The target is a PPOX class F420-dependent oxidoreductase from unclassified Halobacteriales.

Target sequence: MAEDIPAQYHDLFDEPNFATFATKMPAGTPQQTVVWVDREERESVDRVLVNTERGRQKERNVQRDPLVGVCIIDPEDGYRYVSVRGRVEEVTAEGADDHADMLARQYMDVEEYPSREEEEGDRVVLRVEPLRVTGTESA

Starting binder: GESESEEEFEAEIFFEEMSEGDSYDEIIDYLQDEIEEVQTMIFLIQMQIERNEKKGNPKKNAYLYAILFELMAQLAFLLQQLQSVIEQAP

Every structure and binding effect described here is computed rather than measured.

## Round 1

Lysine in place of the binder's Glu37, with glutamine in place of Lys60, is strongly disfavored by the calculation. Glu37 forms a salt bridge with target Lys58 and lies against target Arg56, so a lysine here probably meets repulsion. The variant has no reliable placement, and the starting design remains the running best.

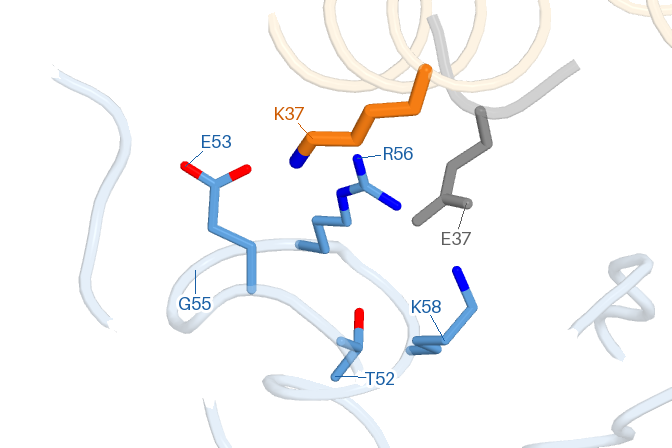
Lysine (orange) in place of binder Glu37 (gray), with target Glu53, Arg56 and Lys58 (blue). Each close-up shows one of several predicted models, with close polar atoms joined by dashes; the discussion ignores those that don't recur across predictions.

## Round 2

The binder takes tyrosine in place of Glu36, phenylalanine in place of Leu44 and leucine in place of Ile67, and the calculation strongly disfavors the set. Beforehand, Glu36 pairs with target Arg56, and Leu44 sits among target Trp36, Met108 and Pro114. No dependable complex emerges to show which swap is responsible.

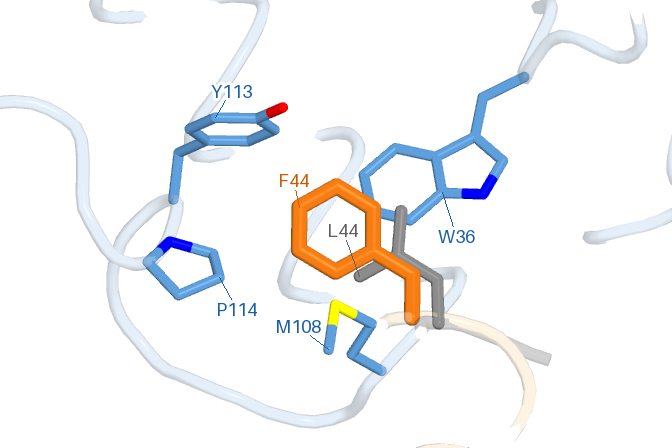
Phenylalanine in place of binder Leu44, with target Trp36, Met108, Tyr113 and Pro114.

## Round 3

Methionine in place of Glu2, valine in place of Ile45 and phenylalanine in place of Tyr63 give a heavily disfavored binder. In the running best, Ile45 meets target Phe18 and Tyr63 meets target Pro75, while Glu2 has no lasting partner. The variant's position is uncertain, leaving the loss unexplained.

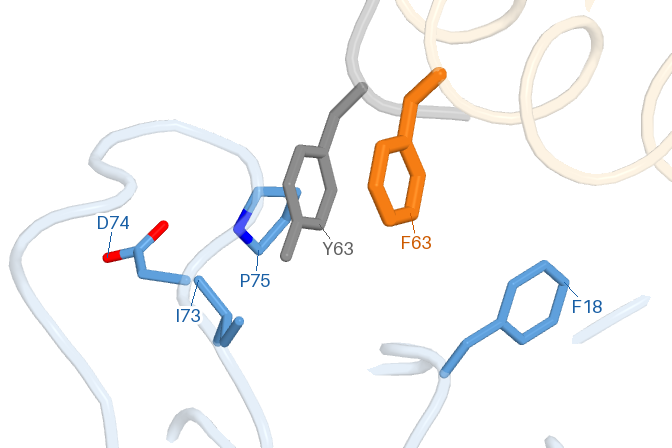
Phenylalanine in place of binder Tyr63, with target Phe18, Ile73 and Pro75.

## Round 4

With asparagine in place of Met18, tyrosine in place of Glu36 and aspartate in place of Met47, the binder is favored by the calculation and becomes the running best. Tyr36 trades the salt bridge to target Arg56 for packing against it and a hydrogen bond to target Glu53. A ring tipped with a hydroxyl may suit these oppositely charged neighbors, though no swap is tested alone. Asp47 still rests on target Met108, while Asn18 leaves target Met25. The gain comes despite binder Arg51 losing its salt bridge to target Asp109.

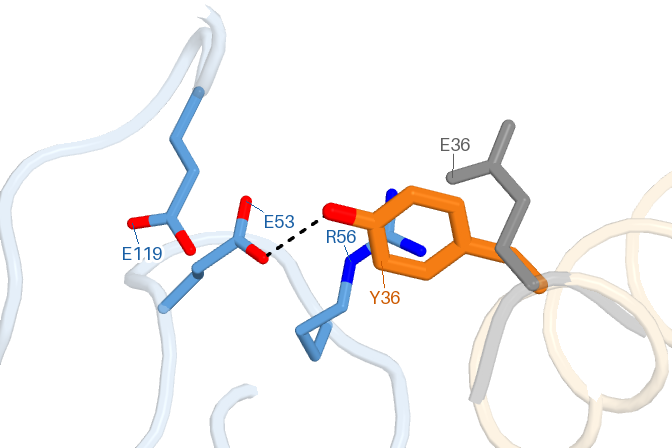
Tyrosine in place of binder Glu36, with target Glu53, Arg56 and Glu119.

## Round 5

Phenylalanine in place of binder Leu44, glutamine in place of Asp47 and leucine in place of Ile67 are strongly disfavored together. Phe44 and Gln47 keep their predecessors' partners, and Leu67 reaches target Val34 as well as Phe18. Binder Tyr36 and Arg51 lose packing against target Glu53 and Val110, respectively, but such small shifts hardly explain so large a drop.

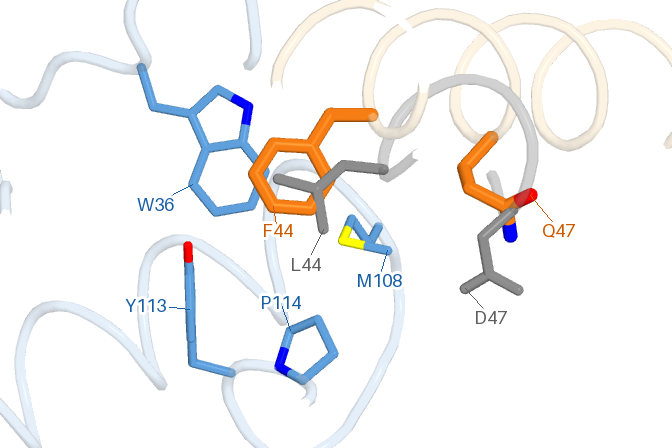
Phenylalanine and glutamine in place of binder Leu44 and Asp47, with target Trp36, Met108 and Tyr113.

## Round 6

This round puts phenylalanine in place of binder Leu44, phenylalanine in place of Tyr63 and lysine in place of Tyr65. The calculation favors the result, and all three swaps carry forward. Phe44 adds target Phe18 to the Trp36, Met108, Tyr113 and Pro114 that leucine touches, plausibly filling this aromatic pocket better. Phe63 gives up packing and a backbone hydrogen bond with target Phe18 and lies against target Ile73 and Pro75. Lys65 stays off the interface, while binder Phe43 and Gln48 gain contacts.

Both earlier losses with Phe44 also carry Leu67, which casts suspicion on that leucine.

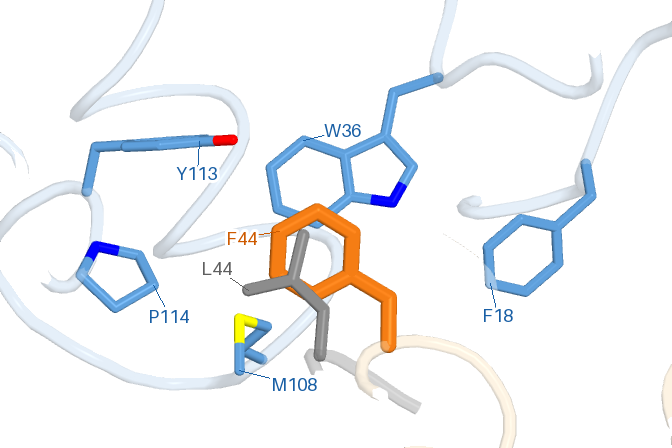
Phenylalanine in place of binder Leu44, with target Phe18, Trp36, Met108 and Tyr113.

## Round 7

Glutamine in place of binder Glu34, paired with asparagine in place of Phe44, is sharply disfavored. Glu34 only grazes target Gln31, whereas Phe44 occupies the hydrophobic pocket. No trustworthy arrangement is found, but putting a small polar amide in that pocket seems the likelier cause.

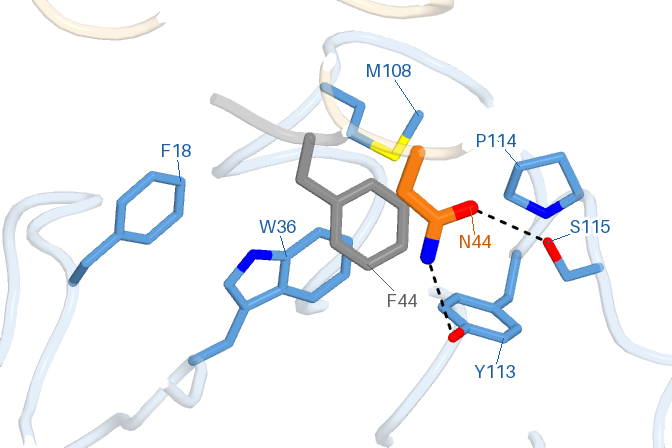
Asparagine in place of binder Phe44, with target Phe18, Trp36, Met108 and Tyr113.

## Round 8

Next come aspartate in place of binder Tyr36, glutamate in place of Lys60 and asparagine in place of Phe63, which the calculation strongly disfavors. The new contacts cannot be established. Asp36 would bring negative charge toward target Glu53, and Glu60 would reverse the charge that pairs with target Glu15. Asn63 probably offers less to the nonpolar target residues Ile73 and Pro75.

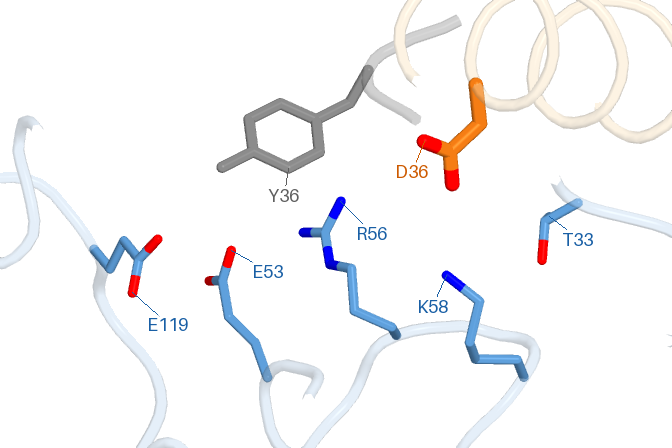
Aspartate in place of binder Tyr36, overlaid on the earlier pose, with target Glu53, Arg56 and Lys58.

## Round 9

A binder with phenylalanine in place of Tyr36, phenylalanine in place of Glu37 and lysine in place of Arg51 is heavily disfavored, and cannot be placed with confidence. It lacks the hydroxyl that bonds to target Glu53 and the acid that pairs with target Lys58. Lysine may also fail to reproduce Arg51's links to target Asp109 and the backbone of target Met108.

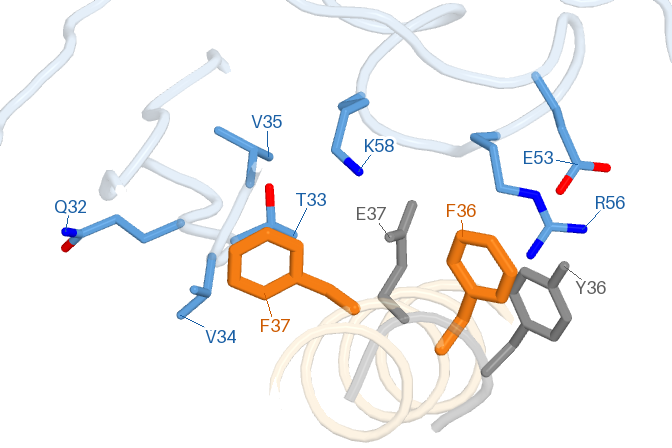
Phenylalanines in place of binder Tyr36 and Glu37, overlaid on the earlier pose, with target Glu53, Arg56 and Lys58.

## Round 10

Aspartate in place of binder Glu37 and leucine in place of Lys60 are disfavored by a wide margin, with no settled complex. Aspartate keeps the charge but may be too short to reach target Lys58. Leucine cannot replace the salt bridge to target Glu15. Either could account for the loss.

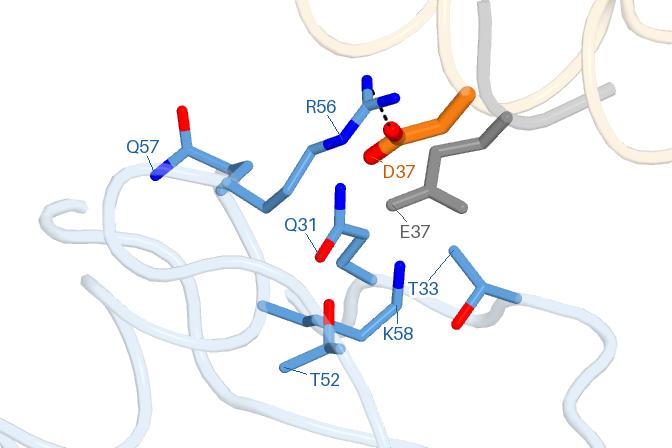
Aspartate in place of binder Glu37, with target Thr33, Arg56 and Lys58.

## Round 11

The swaps are leucine in place of binder Glu16 and aspartate in place of Phe44. The calculation strongly disfavors them and leaves the binder's position unresolved. Since Glu16 lies in a loop without a steady partner, the probable cost is exchanging a ring for a charge in the hydrophobic pocket.

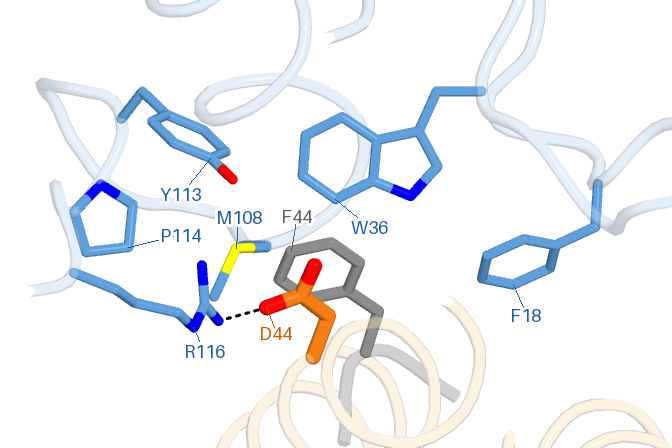
Aspartate in place of binder Phe44, with target Phe18, Trp36, Met108 and Tyr113.

## Round 12

Glutamine in place of binder Glu34, with alanine in place of Met41, is favored by the calculation, and both join the running best. Gln34 turns a glancing contact with target Gln31 into a hydrogen bond. Ala41 keeps target Val34 but gives up methionine's contacts with target Phe18 and Val35. The new bond, less crowding along the first helix, or both may explain the gain.

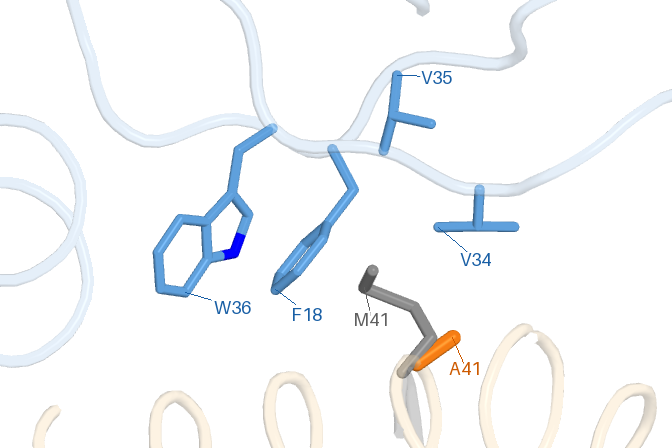
Alanine in place of binder Met41, with target Phe18, Val34 and Val35.

## Round 13

Leucine in place of binder Tyr36, valine in place of Phe44 and arginine in place of Lys60 prove strongly disfavored, and no credible docking results. Leucine cannot hydrogen-bond to target Glu53 as tyrosine does, and valine probably underfills the pocket. Arginine preserves the charge facing target Glu15, but its own effect is unknown.

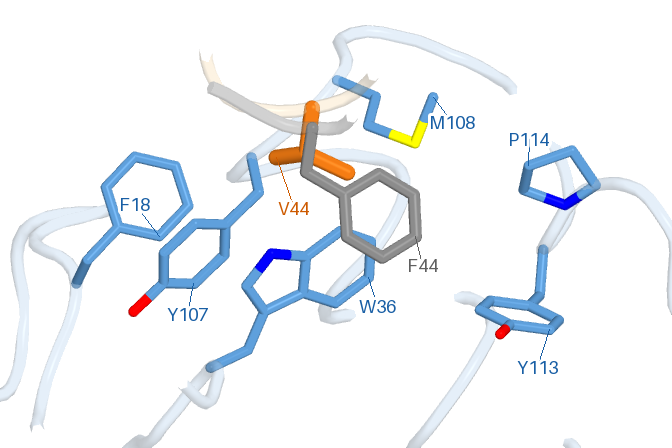
Valine in place of binder Phe44, with target Phe18, Trp36, Met108 and Tyr113.

## Round 14

The binder receives alanine in place of Gly21, valine in place of Ile45 and asparagine in place of Leu64. The calculation is essentially indifferent, so the running best stands. Position 21 stays off the interface, and Val45 still meets target Phe18. Asn64 largely lets go of that ring while binder Ile67 picks it up, perhaps compensating.

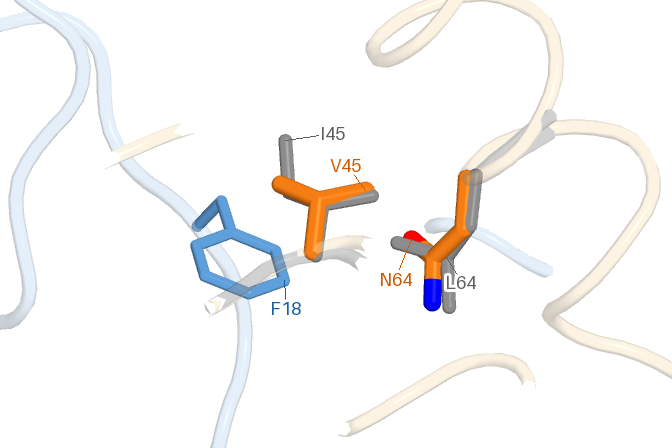
Valine and asparagine in place of binder Ile45 and Leu64, with target Phe18.

## Round 15

Isoleucine in place of binder Glu17, valine in place of Ile45 and lysine in place of Gln46 come out about level and are not kept. Val45 again holds target Phe18, and position 46 still has no steady partner. Ile17 brushes target Met25 and Pro26, and binder Glu16 gains hydrogen bonds to target Ala27 and Thr29, without evident benefit.

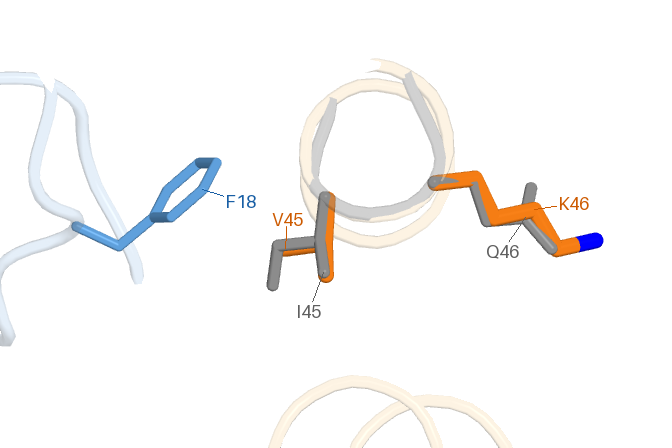
Valine and lysine in place of binder Ile45 and Gln46, with target Phe18.

## Round 16

Given arginine in place of binder Glu4, lysine in place of Glu37 and valine in place of Phe63, the calculation strongly disfavors the design. The binder sits differently, and none of the new side chains holds a target contact. Losing Glu37's salt bridge to target Lys58, or Phe63's packing against target Ile73 and Pro75, may drive the shift.

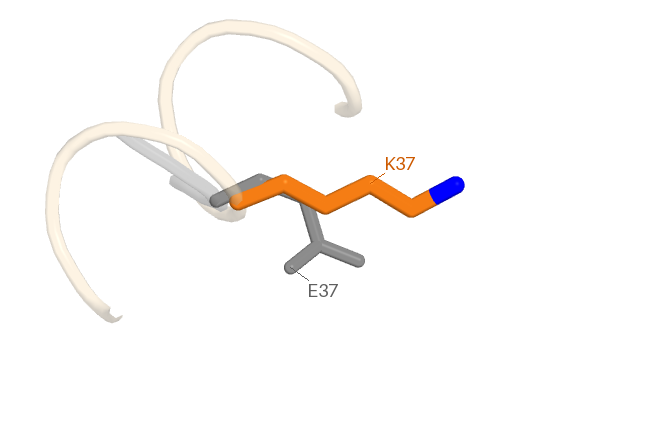
Lysine in place of binder Glu37, with the old binder overlaid on the new pose and no target residue near enough to draw.

## Round 17

Isoleucine in place of binder Glu4, phenylalanine in place of Tyr30 and valine in place of Ala41 are heavily disfavored. Glu4 has no regular partner, Tyr30 lies against target Met25 and Gln57, and Ala41 against target Val34. The missing hydroxyl or valine's branching may matter, but without a reliable complex the cause stays open.

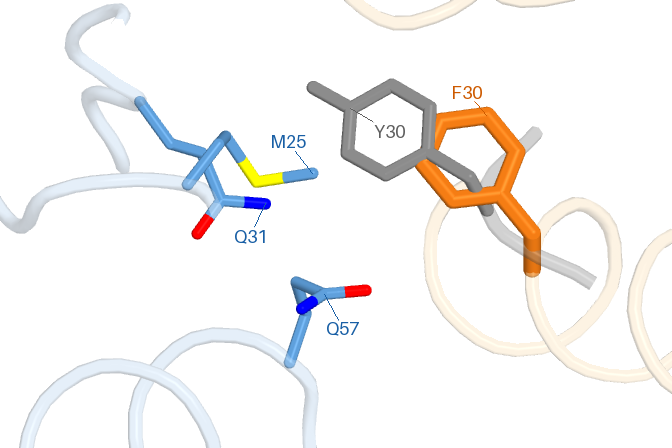
Phenylalanine in place of binder Tyr30, with target Met25, Gln31 and Gln57.

## What the predictions favor

The overall best design comes from round 12 and carries Asn18, Gln34, Tyr36, Ala41, Phe44, Asp47, Phe63 and Lys65. The calculation strongly favors it over the start and is confident of its interface.

Final binder: GESESEEEFEAEIFFEENSEGDSYDEIIDYLQDQIYEVQTAIFFIQDQIERNEKKGNPKKNAFLKAILFELMAQLAFLLQQLQSVIEQAP

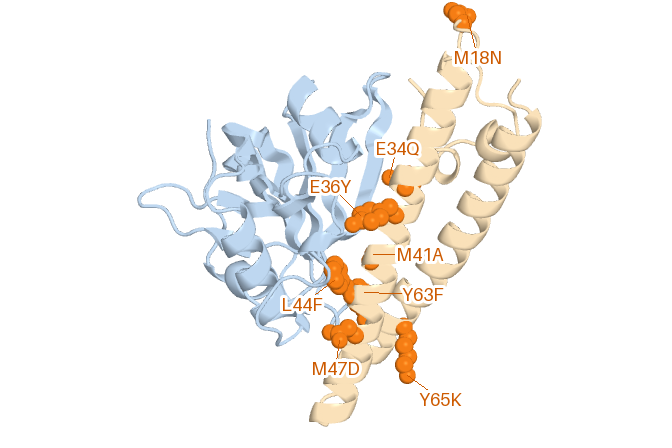
The final complex, with the target pale blue, the binder pale orange and side chains that differ from the start as orange spheres.

Because swaps always come in groups, preferences at single positions are inferences. On the binder's first helix, the predictions favor a large hydrophobic ring at 44, among target Phe18, Trp36, Met108 and Tyr113, and a small residue at 41 against target Val34. Nearby they favor glutamine at 34 for target Gln31, tyrosine at 36 for target Glu53 and Arg56, and glutamate at 37 for target Lys58. On the second helix, they favor lysine at 60 for target Glu15 and a ring at 63 against target Ile73 and Pro75.

Matched charges flank the core: binder Asp29 and Asp33 pair with target Arg60 and Arg56, and binder Arg51 and Lys55 with target Asp109. Binder positions 45 and 64 appear more tolerant in the final design. The predictions argue against small or polar residues at 44 or 63, leucine at 67, and giving up Tyr36, Glu37 or Lys60, particularly for a charge that matches the facing target residue's own.